# Designing a minibinder against the strands of a DUF4249 protein

A phenylalanine, followed directly by a lysine and a second phenylalanine, marks the site on this bacterial DUF4249 family protein. Beside that strand runs another, with backbone groups available for pairing with a 63-residue minibinder. All structures and binding effects described here are computed, and none is measured.

Target sequence: MSRASRFHALLRSRAWVLLMLLPAVLLSTGCDDDDVIGNTSPYTLRVSLSADFQVPHGDQPVNWALIRAADVVTLATGDGTVSATTNPAFTLRAGAVLEFGVDYELRYWIDSNTGGGTAGVCDHVAIDHQWNFKFRAPDNDVNLILVYDVDRVEDVCATFN

Starting binder sequence: MKVRKLKDLEGIIEVYEIDGVITAHVNYDQLFGGKKPVVIVPAKDEEEAVEKIRKFIEEVRKQ

The predicted pose of the binder on its target:
Amino acid sequence: MSRASRFHALLRSRAWVLLMLLPAVLLSTGCDDDDVIGNTSPYTLRVSLSADFQVPHGDQPVNWALIRAADVVTLATGDGTVSATTNPAFTLRAGAVLEFGVDYELRYWIDSNTGGGTAGVCDHVAIDHQWNFKFRAPDNDVNLILVYDVDRVEDVCATFN
Amino acid sequence: MKVRKLKDLEGIIEVYEIDGVITAHVNYDQLFGGKKPVVIVPAKDEEEAVEKIRKFIEEVRKQ
């Protein structure tokens, strides 16, 4: 067994304890008890921008677009204001839009450039921070939690101009 | 868009790399039953992904 097995120890810690507490659920034999209506596509997307967006972006406009990645089709858009005081700093919801196994992009930008750009216009990433978050939709509704990361800015202005 | 699954803990905790970005998925339905959304959160690497999941589960248990 190699020293790379340290990650197996993490797998056997608290996460495995939680998994081992589920055998009572398996007593139903997990057979064809599909009488319960489970999750079905299309699913809802909820996105939260964490409180770390408050500095420097509190009280600044945010604009977003949900894109189906394969054909670059805009499925939903919206806007709002980054809260300087609440956690999460911004929340959005796009209902009944996600299909299981499909790849999506959440493109968003914050209009931060009152001193250096044009208000209401998506400017260069150094003026208006902007991101393209990519994910594969699971077989369920999604809560996406985004953190502030200026090292991952990506130009998305073409989507908004 | 390049999607690669890096880690899978019985479908409950999954770690992906998508165009070089690490993301973690938490499938609460499989842990607790009932309808719960999948939580998706970015991370800089697999170890941070696991730690964010641990913190999030701990916060949910407090509620």

At the start, the binder's fourth strand pairs with the target backbone at D141, N143 and I145. Binder I40 lies against target F133, F135, V142 and L144, while binder M1, I18 and D19 gather around target K134. Substitutions always refer to the binder, and each variant is built on the running best and compared with it.

## The loop facing target N140

K35R+R54Y ranks level with the starting design. Binder K35 only grazes target G38 and N39, whereas arginine forms a salt bridge with target D35. Position 54 has no steady contact with either side chain. The new charge pair brings no net gain, and neither substitution is kept.

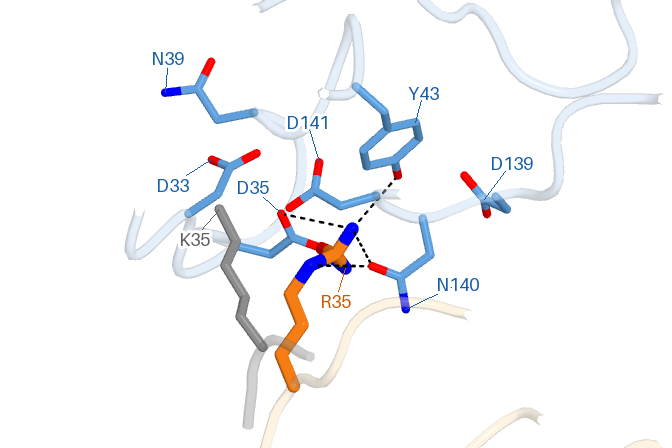
K35R near target D35 and N39, with the old side chain gray, the new one orange and target residues blue. These views use one predicted model apiece and draw its polar contacts as dashes; the discussion ignores those that don't recur across predictions.

With P37K, predicted affinity falls sharply. The proline rests against target D141, V142 and N143, while lysine merely brushes N140, D141 and N143. Binder K36 gains contact with target N140, to little avail. Proline's rigid ring probably shapes the entry into the pairing strand.

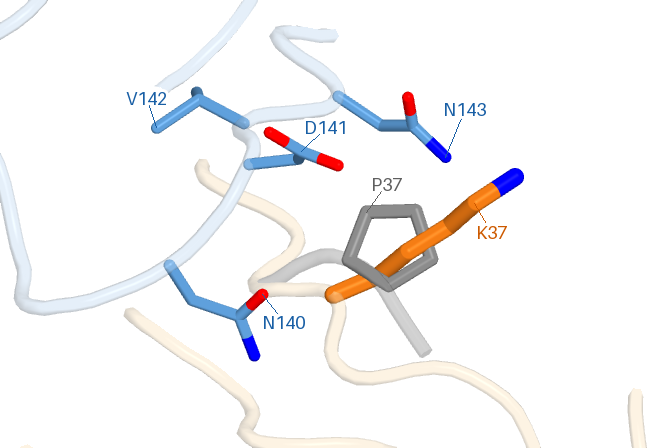
P37K beside target N140, D141, V142 and N143.

D29S+K36H ranks higher and becomes the running best. Serine gives up the aspartate's hydrogen bond to target N140, while histidine keeps the backbone bond that lysine made there. The pose shifts, bringing binder V41 and P42 to target W16 and binder K52 to target V17, in a hydrophobic stretch near the target's N terminus. The gain cannot be assigned to either substitution alone.

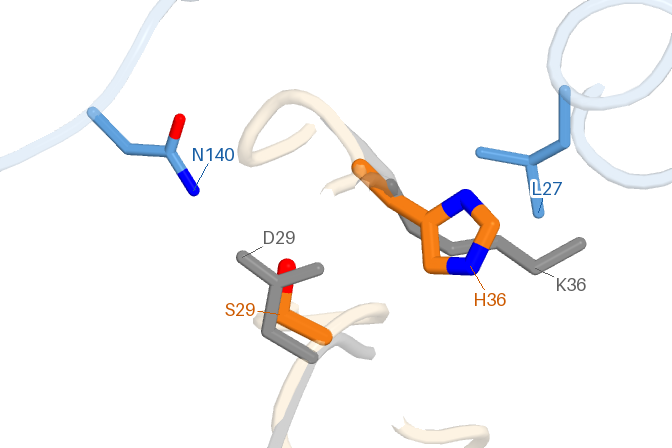
K36H and D29S near target L27 and N140, with the old binder laid onto the new pose.

## The flanks of the paired strands

I18E+V26N+F56I scores far below the running best. Binder I18 covers target K134 and F135, and glutamate holds neither. Position 26 loses target M20, and position 56 trades target L21 for a faint touch on I145. As the pose moves, binder M1 and D19 also leave target K134, and binder V3 leaves R136. Putting a charge on a nonpolar patch is a plausible cause, though it is not tested separately.

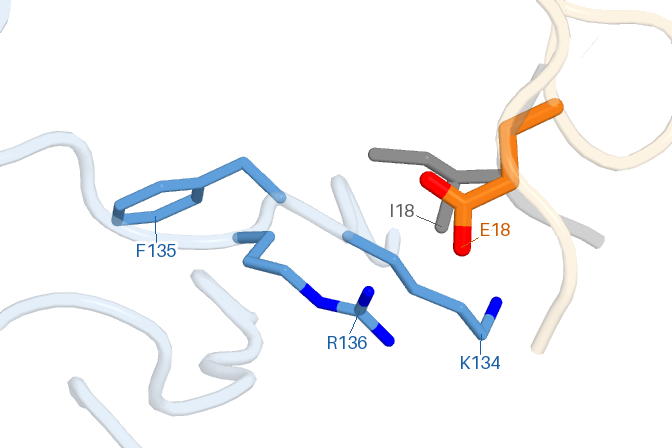
I18E beside target K134, F135 and R136.

V3A+Y28L+K35N is predicted to bind worse. Alanine still reaches target R136, leucine loses a marginal contact with target M20, and asparagine adds hydrogen bonds to target N39 and N140. In the shifted pose, however, binder P37, V38 and V41 lose contact with target V142, N140 and W16, respectively. The added polar bonds apparently do not compensate.

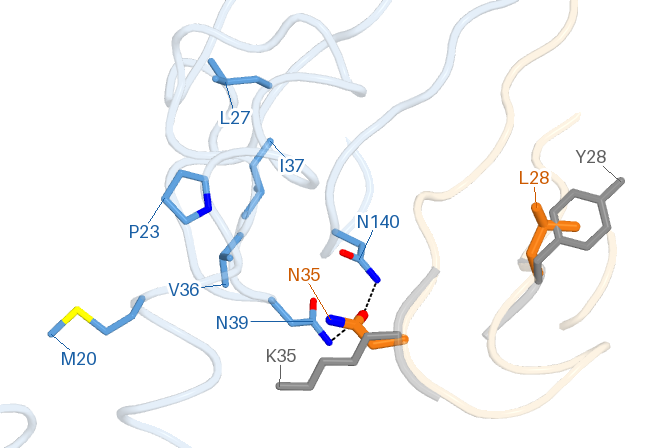
K35N and Y28L near target M20, N39 and N140.

V21Q+P37K ranks far lower. Where valine hardly reaches target R152, glutamine hydrogen-bonds to the target backbone at N132 and K134. Lysine at 37 meets target N140 and D141 but gives up V142 and N143, and the binder moves off target W16 and V17. Since P37K was costly by itself, it is the likelier cause.

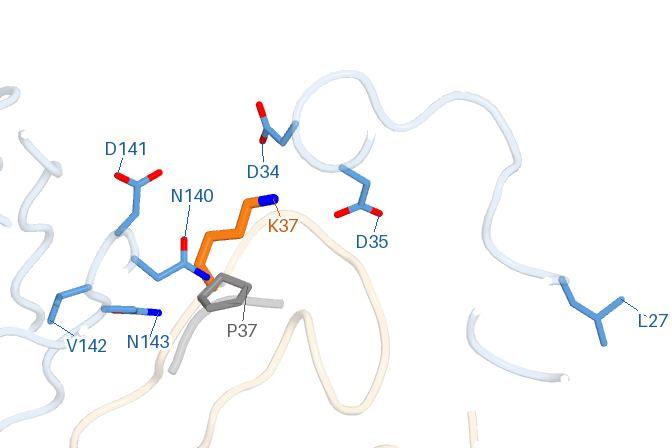
P37K among target N140, D141, V142 and N143.

## The pairing strand and its approach

V39I+I40E scores far below the running best. No reliable pose emerges, so the new contacts are unknown. Previously, binder V39 touched target I145, and I40 combined backbone pairing with contacts to target F133, F135, V142 and L144. Burying a carboxylate among those nonpolar groups should be expensive, which makes I40E more suspect than the conservative V39I.

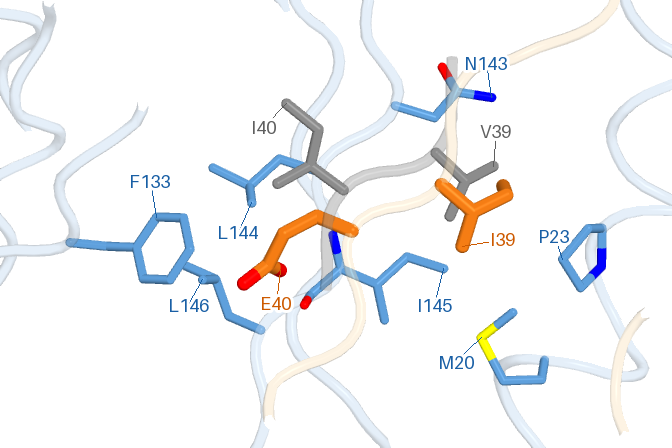
I40E and V39I near target F133, L144 and I145, with the variant laid onto the earlier design's pose.

Predicted affinity falls steeply for H36K+V38P, again without a trustworthy pose. H36K restores the starting lysine, which made the same backbone bond to target N140 as histidine. Binder V38 had rested on target P138 and N140 and paired with D141 and N143. Proline lacks the backbone NH that such pairing needs, so it probably breaks the shared sheet.

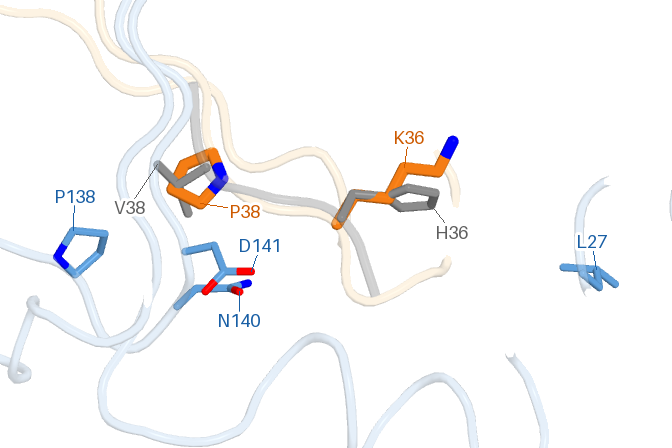
V38P and H36K near target P138, N140 and D141.

S29G+P37S+E48A is predicted to bind much worse. Glycine and alanine lose only light touches on target N140 and W16, respectively. Serine at 37 stays against target D141 and V142 and hydrogen-bonds to N143, yet the pose shifts and binder V38 loses target N140. This fits a need for proline's stiffness, although the added glycine could also loosen the binder.

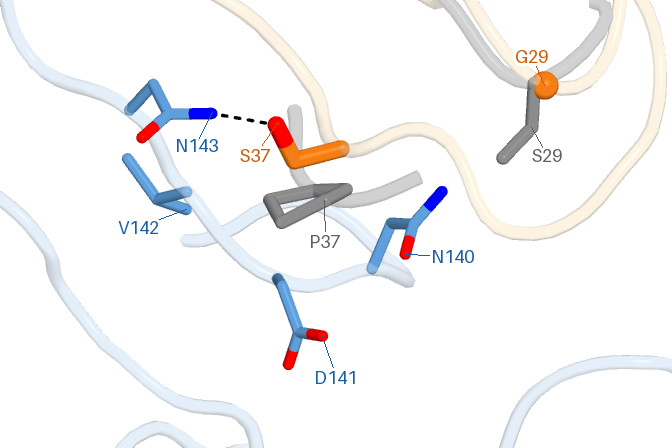
P37S and S29G near target N140 through N143, with the old binder laid onto the new pose.

V39I+I40K+A49G ranks far lower, and its placement on the target is too uncertain to read. Binder A49 had only skimmed target W16, while V39 and I40 sat in the paired strand. Both charges at 40 give the same result, suggesting that the target's hydrophobic cluster needs a nonpolar partner. Both variants also carry V39I, so its share remains unresolved.

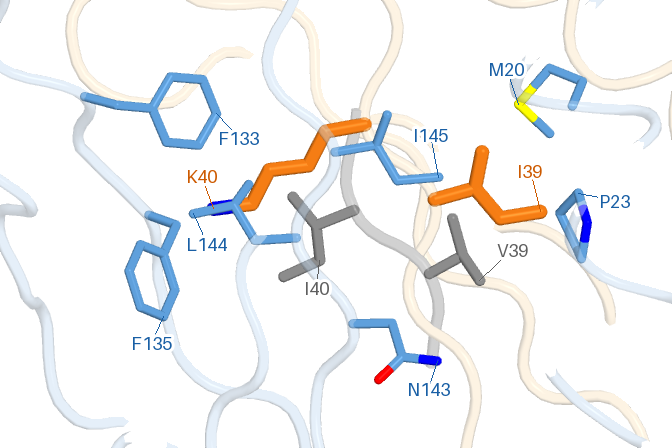
I40K and V39I near target F133, F135 and L144, with the variant laid onto the earlier design's pose.

With Y28I+V38Y+V39N, predicted affinity falls. Tyrosine at 38 preserves the backbone pairing and the contacts with target P138 and N140. Asparagine at 39 loses target I145, and isoleucine at 28 loses a faint contact with target M20. The binder also slides off target W16 and V17. Asparagine's polarity and weaker preference for strands may contribute.

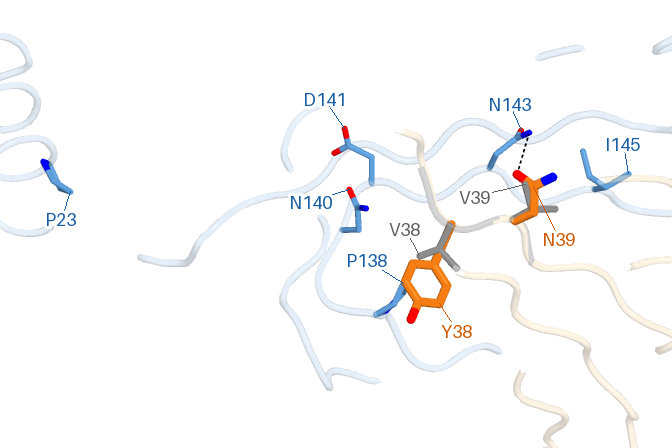
V38Y and V39N near target P138, N143 and I145.

P37V+A43G scores well below the running best, a large drop. Valine keeps target D141 and N143 but not V142, and glycine loses a slight touch on target W16. Binder I40 comes away from target F133 and F135, which new contacts from binder K52 and F56 do not offset. Even a nonpolar replacement seems unable to stand in for proline, though A43G may share the cost.

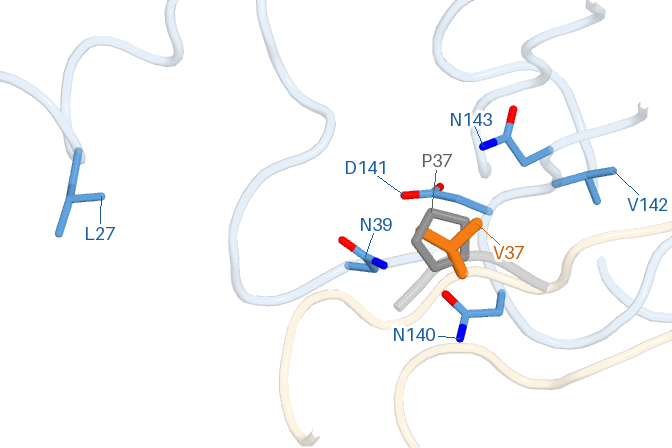
P37V beside target D141, V142 and N143.

## The rim and the second helix

L9I leaves the ranking essentially unchanged and is not kept. Neither side chain makes steady contact with the target. The pose still shifts, separating binder P37 from target V142, P42 from W16 and K52 from V17, so those particular contacts appear dispensable.

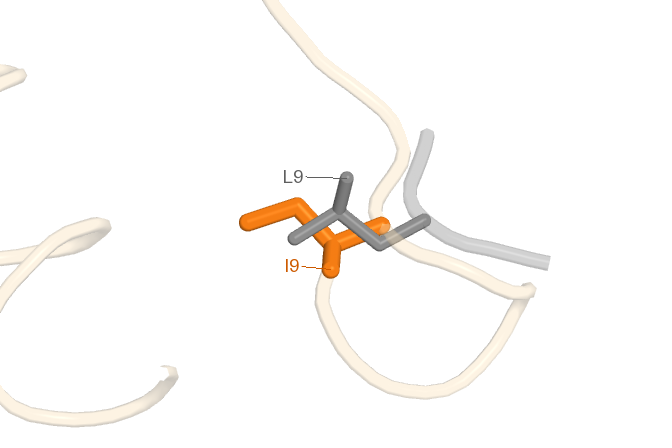
L9I, with no target residue close enough to be drawn.

Y28V+F56Y also scores about even, and the running best stands. Valine drops a marginal contact with target M20, and position 56 leaves target L21 to graze I145. Binder V21 gains target R152, while binder T23 loses target F133 and the V41 and P42 contacts with target W16 lapse. Neither original aromatic side chain seems essential.

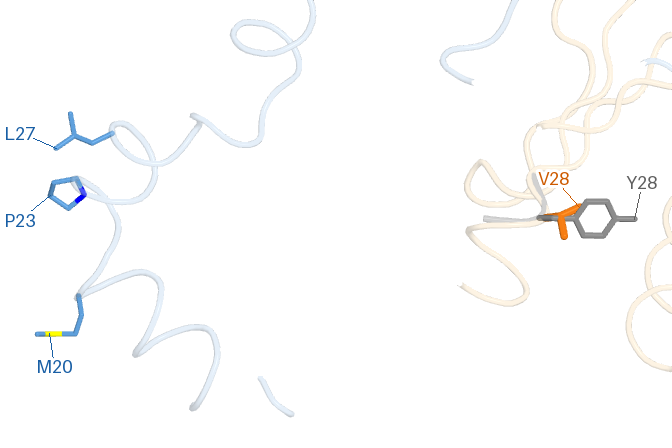
Y28V near target M20, P23 and L27.

M1F+V41I ranks lower. Phenylalanine keeps target D103 and K134 and spreads onto A69, Y104 and E105, but leaves F135. Isoleucine at 41 exchanges target W16 and M20 for I145. Binder D19 also ends up near target E154, and repulsion between these acids may offset the broader contact.

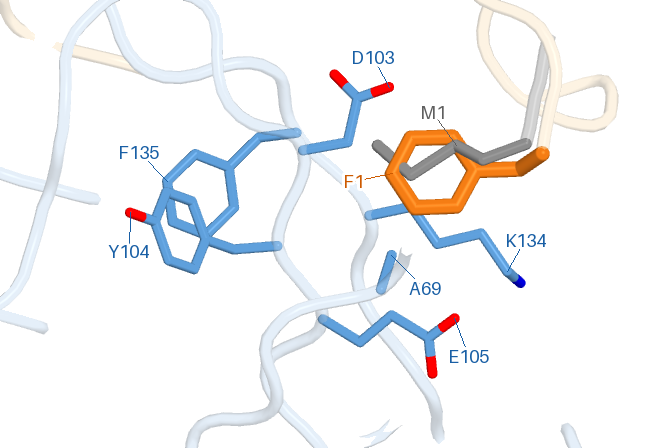
M1F among target A69, D103, Y104, E105, K134 and F135.

M1W+K35V+K52Y is predicted to bind worse. Tryptophan likewise leaves target F135 and reaches A69 and Y104, adding a hydrogen bond to E105. Valine at 35 lies along target I37, G38 and N39. Tyrosine at 52 loses the lysine's hydrogen bond to target S13 and its contacts with W16 and V17. Binder I40 also loses target F135, hinting that reach at the rim comes at the center's expense.

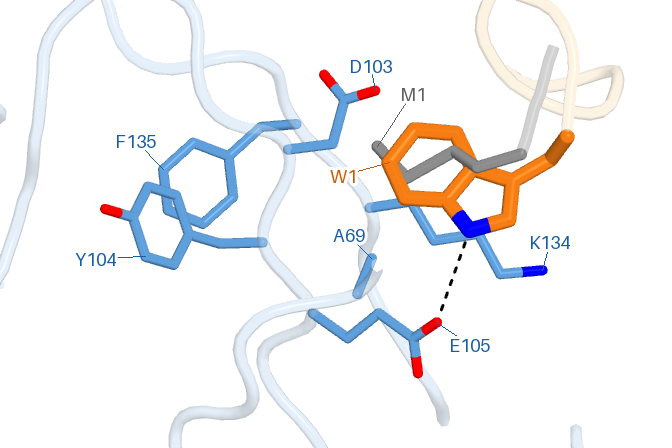
M1W beside target D103, Y104, E105 and K134.

I53V+F56V ranks alongside the running best and is set aside. Position 53 loses target W16 and M20, while position 56 moves from target L21 to M20. Binder V21 gains target R152 as binder T23 loses target F133. Shrinking both helix residues has no clear cost, suggesting that their contacts with the target's N-terminal stretch contribute little.

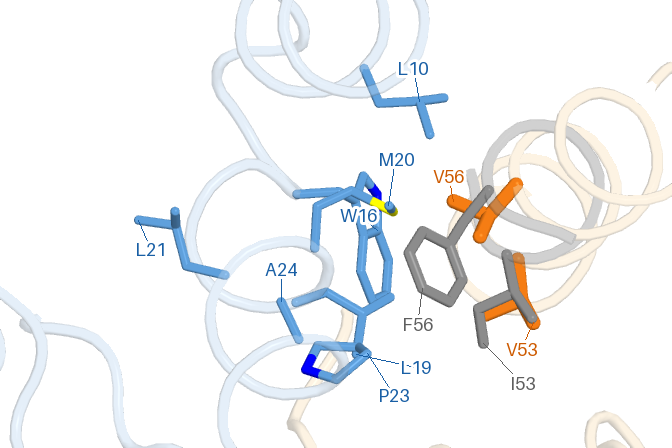
F56V and I53V near target W16, M20 and L21.

## The turn beside target K134 and R152

With V21Q+I22V+F56M, predicted affinity rises, and all three substitutions enter the running best. Glutamine again hydrogen-bonds to the target backbone at N132 and K134, this time with binder P37 intact. Position 22 still just skims target R152, methionine at 56 has no steady contact, and the shifted binder releases target W16 and V17. The glutamine's amide, able to both donate and accept hydrogen bonds, is the most visible explanation, but no variant isolates it.

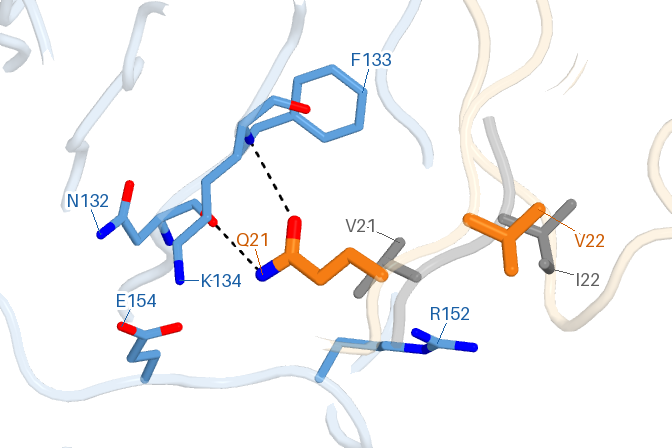
V21Q and I22V near target N132, K134 and R152.

G20D scores above the running best and is carried forward. Glycine's faint contact with target R152 becomes a hydrogen bond involving the backbone, and binder Q21 settles against target K134. A negative charge may suit this spot near two basic target residues, although position 20 shows no salt bridge.

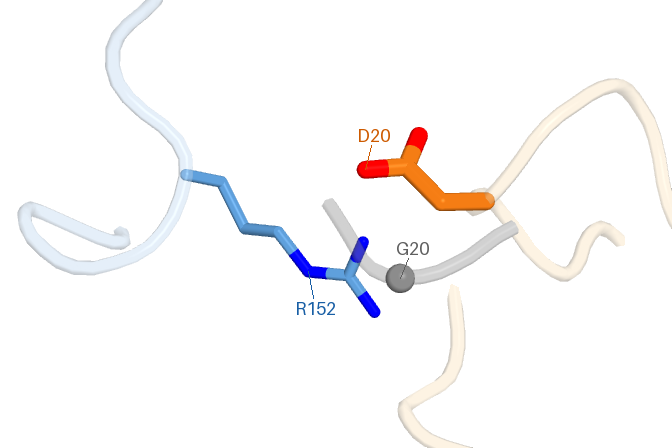
G20D beside target R152.

## What this target wants

The best design carries G20D+V21Q+I22V+D29S+K36H+F56M. It ranks far higher than the start, with a confidently predicted interface.

Final binder sequence: MKVRKLKDLEGIIEVYEIDDQVTAHVNYSQLFGGKHPVVIVPAKDEEEAVEKIRKMIEEVRKQ

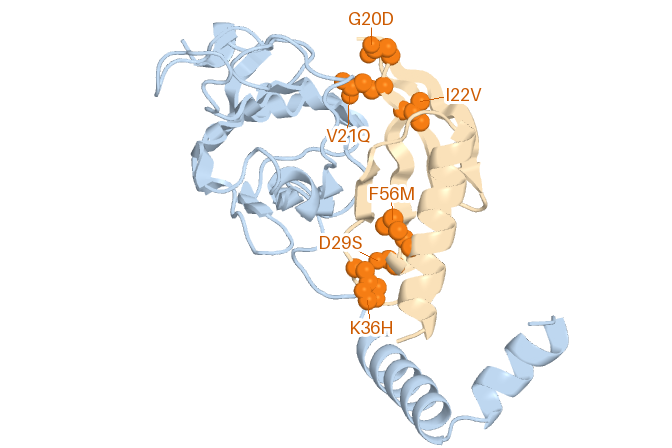
The final complex, with the target pale blue, the binder pale orange and side chains that differ from the start as orange spheres.

The predictions favor a binder strand that pairs with target D141, N143 and I145. They favor proline at binder position 37 to lead into it, a residue with a backbone NH at 38, valine at 39, and a hydrophobic isoleucine at 40 against target F133, F135, V142 and L144.

Around target K134, the preferred binder has flexible methionine at 1, nonpolar isoleucine at 18 and aspartate at 19 for the salt bridge. Aspartate at 20 engages target R152, and glutamine at 21 meets exposed target backbone. Near target N140, serine at 29 and histidine at 36 are favored as a pair. Contacts with the target's N-terminal stretch appear optional.

The predictions argue most directly against replacing binder P37. On evidence from combined substitutions, they also disfavor a charge at 18 or 40, proline at 38, asparagine at 39 and a bulky aromatic at 1.